Biochemist: The target is the DNA repair protein RadC from Betaproteobacteria, possibly a single domain of it.

Target sequence: MDTATIGAPLASAPHICAPAIASAIAPHEDAVIQAAMAILKARMTVPGCALSSPHVVRDFLLLQMAGLDREVFGVVFLNAQHQVIAFEVMFQGTLTQTSVYPREVLRAALKHNAAAVILAHNHPSGVITPSRADELLTQTLKSALAMVDVRVLDHMVCGHGSAYSFAEHGLLK

Starting minibinder: SRKERRRYLKRKLLLIIRLLAELAKENKDDKEIVEEIKAVIKELFKIFKKRFPGMSPDEIKEIIKAFR

Backbone model:
């Protein structure tokens, strides 16, 4: 089934995969949360939506990635007008240069016809300060993506309710 | 811990409501989308009030009022 369209009622959303939320709420409350998440995903990953604001993108990434019990690496894909066109979780588990594969990120960027990306991952500890490995991974991906004319606009490290932006702290240069 | 999960749920609900309100502002001329979003915010607000009754609803009211 393609995306829920404007003007049509949403079908029931699938159950939440995040165990911490499921353990805290009743199933019908979970269904409401999932319906809300589906609206956001459907409406915030199409050209011309409000995801052009850095604050909205940060909140969206916090919503997707905060509170997970494992590290995940995700990529927001943007067109030449910096409108969000897709978000994918691409890798899970301990994130290192040997577990995040630049060729897979490049393949996804080309598949989406992306002109730019925002990189994101979480730290289950809640600490948002990037590690040295995070910095090296970012440099590697930036260099690889530049070879195919795809710009890395930021890398967001998500904790429990806050995020660290590489761009705001000058770590993209 | 159980307290950390409860705080996470609270923050998640507030993030969802804030993002939905922002989406409604961006689509204010599409009455059908706005009504769909308002209905979901109303249900989320019921969940929030039931789960976090000691919290002031003033911040949530400000979010809801801002998209009207």

Structural biologist: All structures and effects on binding here are computed, not measured, and reflect how a structure prediction model judges the interface.

Biochemist: What happens with Ile16Tyr in the binder's first helix and Ile47Lys in its second?

Structural biologist: Predicted affinity is much lower, and the binder cannot be placed reliably on the target. Originally, Ile16 touches the target's Met37 and Leu63, and Ile47 its Glu29 and Val32. A bulky ring may crowd the first site, or a charge may disturb the second, but the two effects cannot be separated.

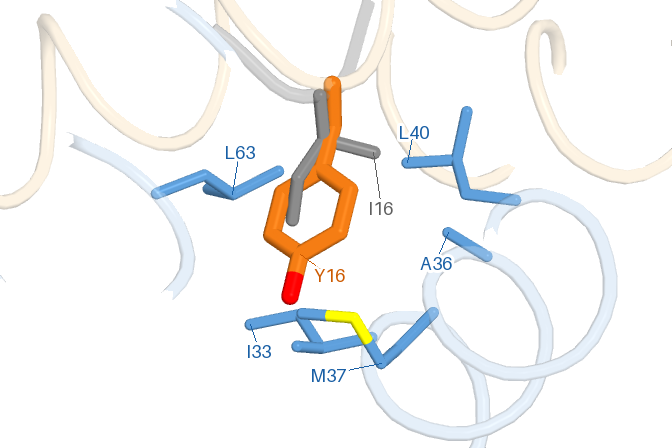
Ile16Tyr near the target's Met37, Leu40 and Leu63, with the old side chain gray, the new one orange and target residues blue. Here and below, any dashes link polar atoms that lie close in one sampled model; only those that persist from model to model count as bonds in the text.

Biochemist: What about Tyr8Ile alone, in the first helix?

Structural biologist: This variant has higher predicted affinity and becomes the baseline. Tyrosine lies against the target's Ile21, Ala66 and Gly67, hydrogen bonding to the Ala66 backbone. Isoleucine keeps Gly67 and meets the target's His160. The binder's Glu4 and Arg11 also gain hydrogen bonds to His160 and the Gly161 backbone, respectively, so the smaller side chain may let the helix settle closer to that loop.

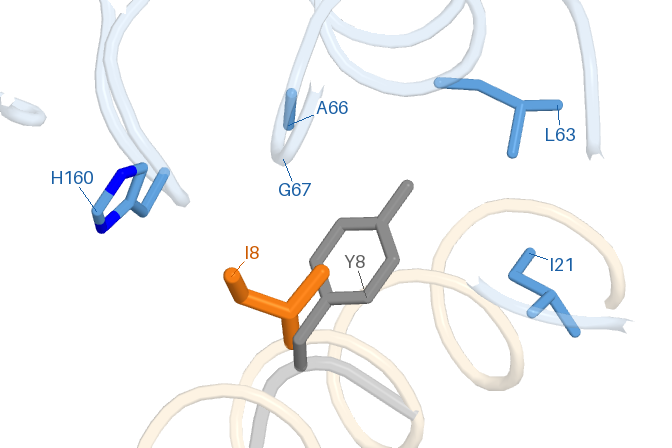
Tyr8Ile beside the target's Ile21, Ala66, Gly67 and His160.

Biochemist: And Ile8Tyr together with Glu43Asp in the second helix?

Structural biologist: Predicted affinity is lower. Tyrosine adds the target's Ile21 to the contacts with Gly67 and His160, but the binder's Glu4 no longer rests against His160, and its Lys12 loses the target's Ala66. Asp43 touches the target's Val32 just as glutamate does. This fits a preference for isoleucine at position 8, though aspartate, a poorer helix former, may contribute.

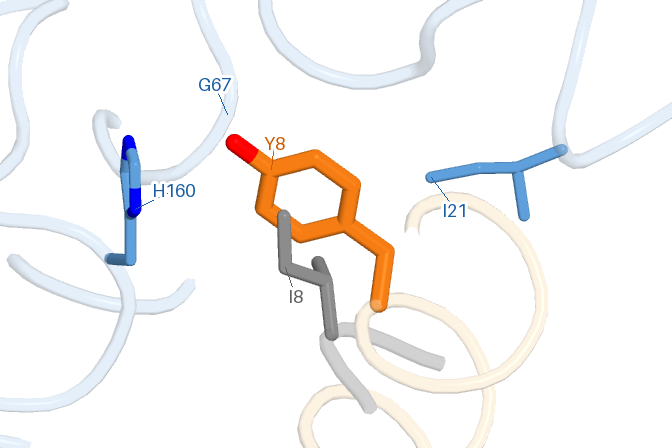
Ile8Tyr with the target's Ile21, Gly67 and His160.

Biochemist: How do Leu15Arg and Leu19Phe fare, one helical turn apart?

Structural biologist: The pair gives lower predicted affinity. Leu15 covers the target's Asp59, Leu62 and Leu63; arginine gives up Leu63 while forming a salt bridge with Asp59 and a hydrogen bond to the Gly161 backbone. Phe19 retains leucine's contacts with the target's Leu40, Val56, Asp59 and Leu63, and adds Phe60. Elsewhere, the binder's Lys12 loses Ala66 and its Glu22 loses Val56, suggesting that the larger side chains shift the helix.

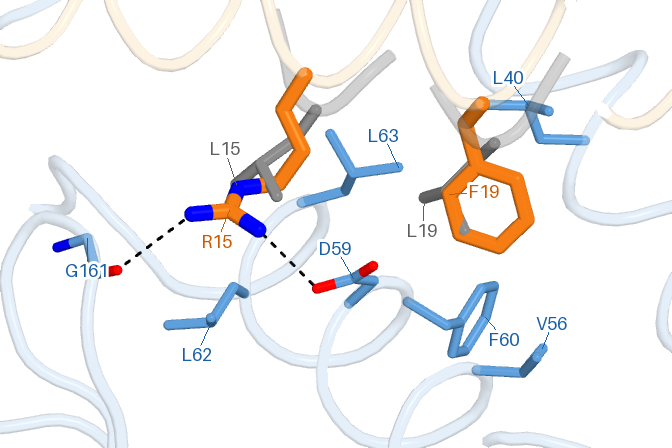
Leu15Arg and Leu19Phe among the target's Leu40, Asp59, Phe60, Leu62 and Leu63.

Biochemist: What comes of Ile16Ala with Arg51Tyr?

Structural biologist: Predicted affinity is higher, and both substitutions enter the baseline. Ala16 keeps the target's Leu63 but no longer reaches Met37. In the second helix, Tyr51 replaces a salt bridge to the target's Glu29 with a hydrogen bond, and lies against both Glu29 and Ile25. The binder's Leu20 also gains the target's Ala36, and its Lys50 gains Glu29. Alanine may allow a closer approach while the ring buries more surface, but neither is tested alone.

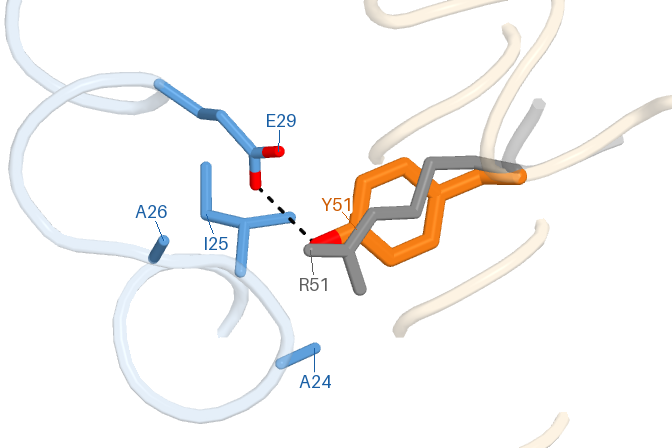
Arg51Tyr next to the target's Ala24, Ile25, Ala26 and Glu29.

Biochemist: What do Leu20Glu and Glu22Arg do in the first helix?

Structural biologist: They leave predicted affinity much lower. Leu20 nestles among the target's Ala36, Ile39 and Leu40, whereas glutamate only grazes Leu40. Glu22 has just a glancing contact with the target's Leu51 and Val56; arginine reaches His55 and forms a salt bridge with Asp59. The likeliest cost is placing a charge against a hydrophobic patch, which the new ion pair apparently cannot offset.

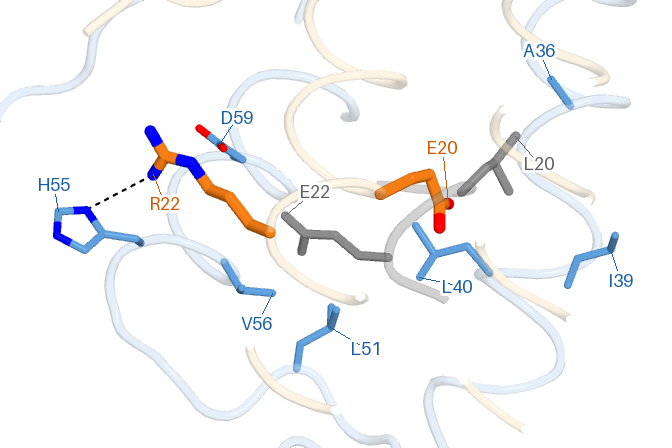
Leu20Glu and Glu22Arg with the target's Ala36, Ile39, Leu40, His55 and Asp59.

Biochemist: And Phe52Leu, in the loop after the second helix?

Structural biologist: Here predicted affinity is lower. Neither side chain touches the target consistently, so direct contacts do not explain it. The binder's neighboring Lys50 and Tyr51 lose their packing against the target's Glu29, so phenylalanine may help hold this end of the helix in place.

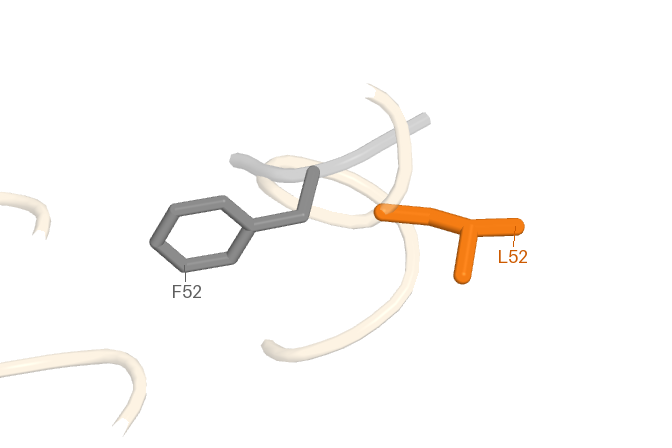
Phe52Leu, with no target residue near enough to be drawn.

Biochemist: How about Ala16Ile, Leu23Ser and Glu26Asp, all along the first helix?

Structural biologist: Much lower predicted affinity results. Ile16 regains the target's Met37, but the binder's Leu15 loses Leu62 and its Leu20 loses Ala36. Ser23 keeps leucine's contact with the target's Leu51 but not with Arg43. Asp26 stays against the target's Ala50 and adds a hydrogen bond to its backbone. Crowding at 16 and lost hydrophobic surface at 23 are both plausible causes.

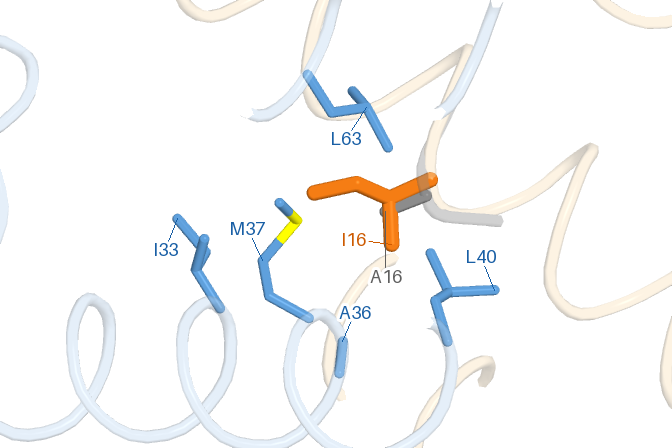
Ala16Ile facing the target's Ile33, Ala36, Met37, Leu40 and Leu63.

Biochemist: What if the substitutions are Leu19Ile and Leu23Met, both hydrophobic?

Structural biologist: Predicted affinity is again much lower. Position 19 keeps the target's Leu40 and Asp59 but trades Leu63 for Val56 and Phe60. Position 23 keeps the target's Arg43 and trades Leu51 for Leu40. Despite gains elsewhere, the binder's Leu15 loses Leu63 and its Leu20 loses Ala36 and Ile39. Shape seems to matter here as well as hydrophobicity; isoleucine, for instance, branches closer to the backbone than leucine.

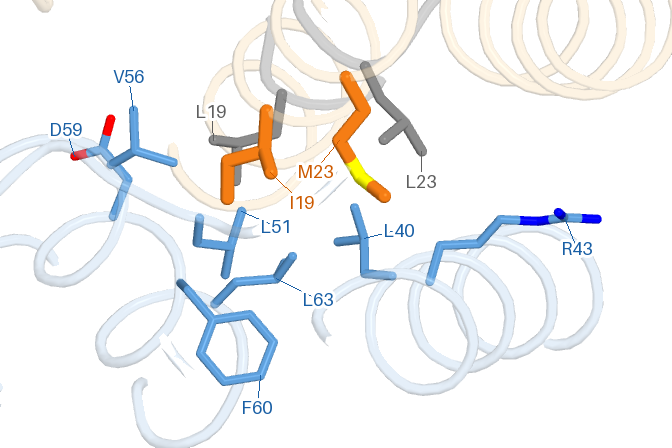
Leu19Ile and Leu23Met with the target's Leu40, Arg43, Leu51, Val56 and Leu63.

Biochemist: What is the result of Lys12Leu with Leu13Val?

Structural biologist: This variant's predicted affinity is far lower. In the first helix, Lys12 lies along the target's Leu63 and Ala66 and hydrogen bonds to the backbone of each. Leucine preserves the packing, but its side chain cannot donate hydrogen bonds. The shorter Val13 loses leucine's steady contact with the target's Ile33. Either loss could be responsible.

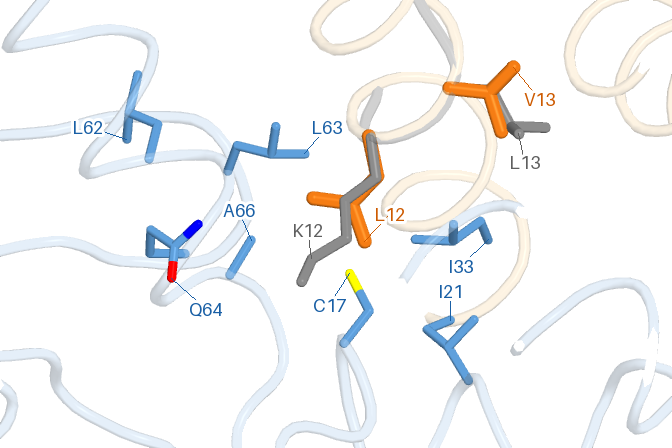
Lys12Leu and Leu13Val near the target's Ile33, Leu63 and Ala66.

Biochemist: And Glu43Gln by itself?

Structural biologist: Predicted affinity is essentially unchanged, so the baseline keeps glutamate. Both side chains rest against the target's Val32. They are similar in size, which suggests that this contact does not depend on the negative charge.

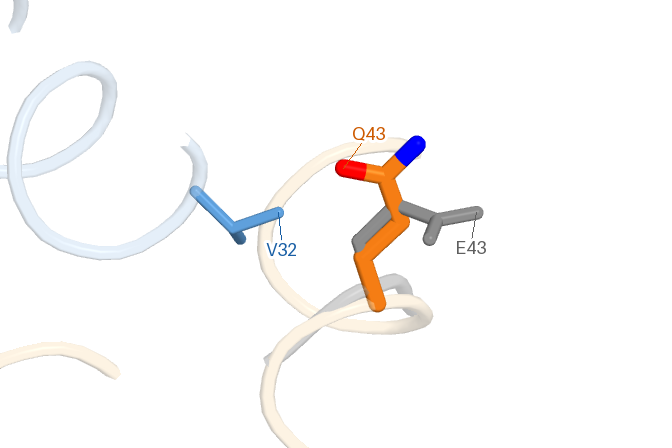
Glu43Gln beside the target's Val32.

Biochemist: How does the combination of Arg5Phe, Ile8Lys and Glu43Met do?

Structural biologist: It comes out lower in predicted affinity. Arg5 only brushes the target, whereas phenylalanine lies against its Ala24 and Ile25. Met43 keeps the target's Val32. Lys8 retains Gly67 but loses isoleucine's contacts with Ile21 and His160, and the binder's Lys12 loses its hydrogen bonds to the target backbone. Those losses may outweigh the new aromatic contact.

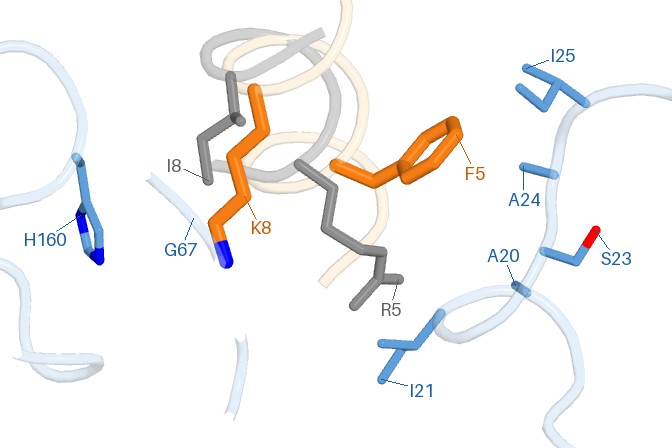
Arg5Phe and Ile8Lys with the target's Ile21, Ala24, Ile25, Gly67 and His160.

Biochemist: What about the aromatic pair Leu20Phe and Leu23Tyr?

Structural biologist: Predicted affinity is lower with these. Phe20 touches the same target residues as leucine: Ala36, Ile39 and Leu40. Tyr23 keeps the target's Arg43 and Leu51, adds Leu40 and Cys49, and hydrogen bonds to the Met44 backbone. However, the binder's Glu36, Val40 and Glu43 lose the target's Ile39, Ala36 and Val32, respectively. The rings may displace part of the second helix.

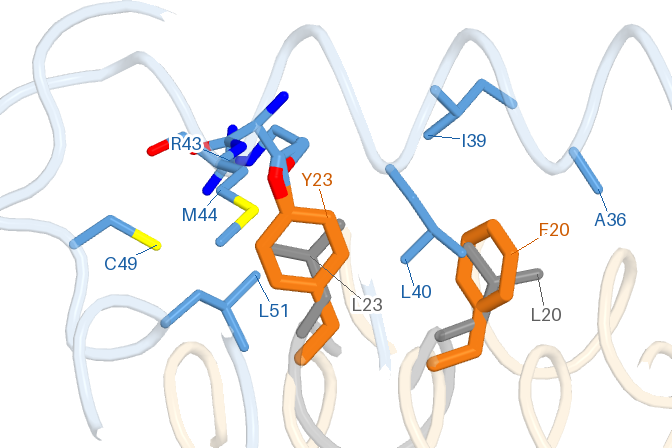
Leu20Phe and Leu23Tyr among the target's Ala36, Ile39, Leu40, Arg43, Met44 and Leu51.

Biochemist: And Ile33Leu, in the binder's second helix?

Structural biologist: There is no appreciable change in predicted affinity, and isoleucine stays. Either isomer leans against the target's Arg43, so the position of the branch seems unimportant here.

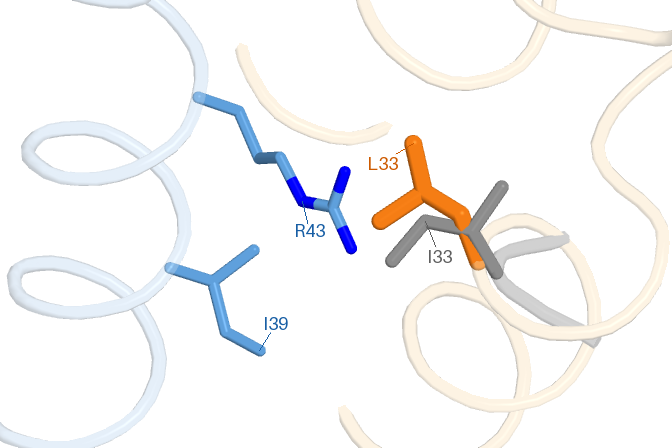
Ile33Leu near the target's Ile39 and Arg43.

Biochemist: What happens with Arg11Thr, Arg18Lys and Asn27Phe in the first helix?

Structural biologist: Predicted affinity is higher, and the baseline takes all three. Thr11 stays against the target's Gly161, adds Leu62, and hydrogen bonds to the backbone of His160 instead of Gly161. Lys18 preserves the salt bridge with the target's Asp59. Asn27 has no lasting target contact, but phenylalanine reaches Arg43, whose long, positively charged side chain can suit an aromatic ring. The binder's Glu26 also gains a hydrogen bond to the target's Ala50 backbone. The credit belongs to the set.

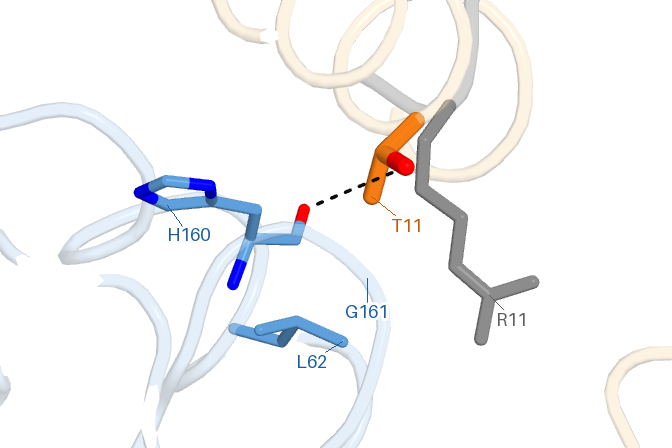
Arg11Thr with the target's Leu62, His160 and Gly161.

Biochemist: How do Glu4Phe, Leu19Pro and Lys50Arg fare?

Structural biologist: Together they give much lower predicted affinity. Phe4 keeps the target's His160 and adds Ala20. Arg50 retains the salt bridge to the target's Glu29 but not the packing. Pro19 touches only the target's Leu40, losing Val56, Asp59 and Phe60, and the binder's Thr11 and Glu22 lose contacts too. Proline is the main suspect, since it lacks the backbone amide hydrogen a helix needs and tends to kink it.

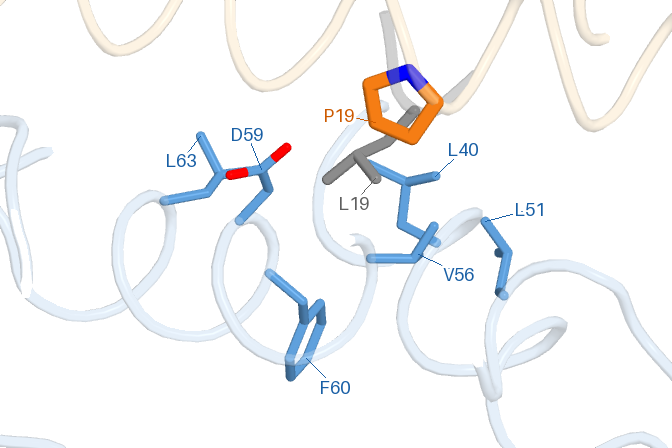
Leu19Pro near the target's Leu40, Val56, Asp59 and Phe60.

Biochemist: And Glu4Met alone?

Structural biologist: Predicted affinity is about the same, so glutamate remains. Both residues touch the target's His160, suggesting that charge is dispensable here. The binder's Glu26 loses its hydrogen bond to the target's Ala50 without evident cost.

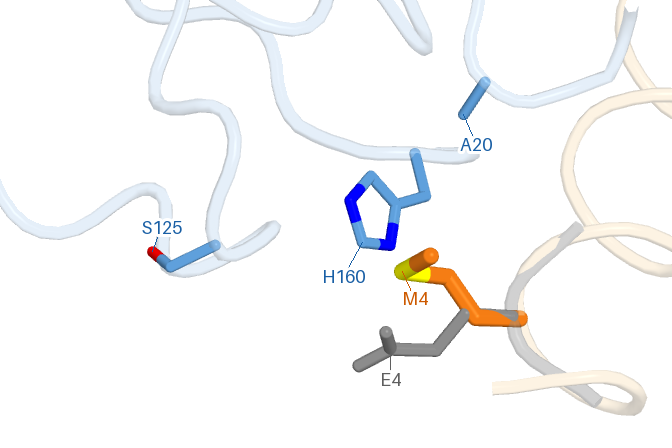
Glu4Met with the target's Ala20, Ser125 and His160.

Biochemist: Which design is best overall?

Structural biologist: The one carrying Tyr8Ile, Arg11Thr, Ile16Ala, Arg18Lys, Asn27Phe and Arg51Tyr. Its predicted affinity is much higher than the starting design's, and its interface is modelled with confidence.

Final sequence: SRKERRRILKTKLLLAIKLLAELAKEFKDDKEIVEEIKAVIKELFKIFKKYFPGMSPDEIKEIIKAFR

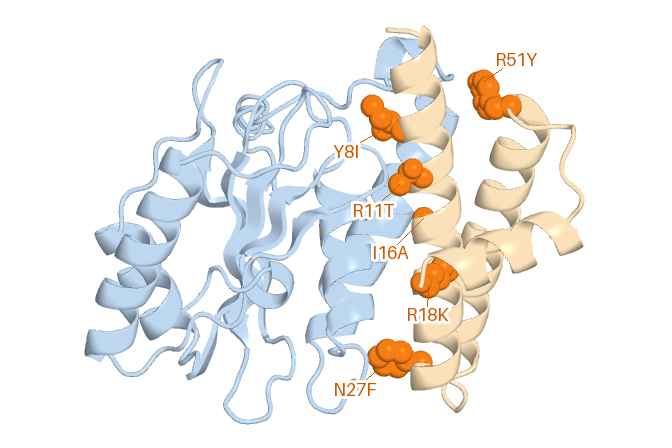
The whole final complex, with the target pale blue, the binder pale orange and side chains that differ from the start as orange spheres.

Biochemist: What does this target want from a binder?

Structural biologist: The predictions favor a closely fitted hydrophobic face on the first helix. Leucines at binder positions 13, 15, 19, 20 and 23 cover the target's Ile33, Ile39, Leu40, Leu51, Val56, Leu62 and Leu63, with a small alanine at 16. Isoleucine suits position 8, and Thr11 lies by the target's His160 loop. Lys12 supplies hydrogen bonds to the target backbone, while a positive residue at 18 pairs with the target's Asp59.

The favored design also sets Phe27 against the target's Arg43, Leu44 and Ile47 against its Val32, and Tyr51 against its Ile25 and Glu29, with Phe52 possibly providing support. Binder positions 4, 33 and 43 tolerate the replacements tested singly.

The predictions argue against bulk at 16, charge at 20, proline within the helix, and resizing or reshaping the central leucines, although these lessons come from combined substitutions. Extra contacts at one position do not ensure higher predicted affinity when neighboring residues lose theirs.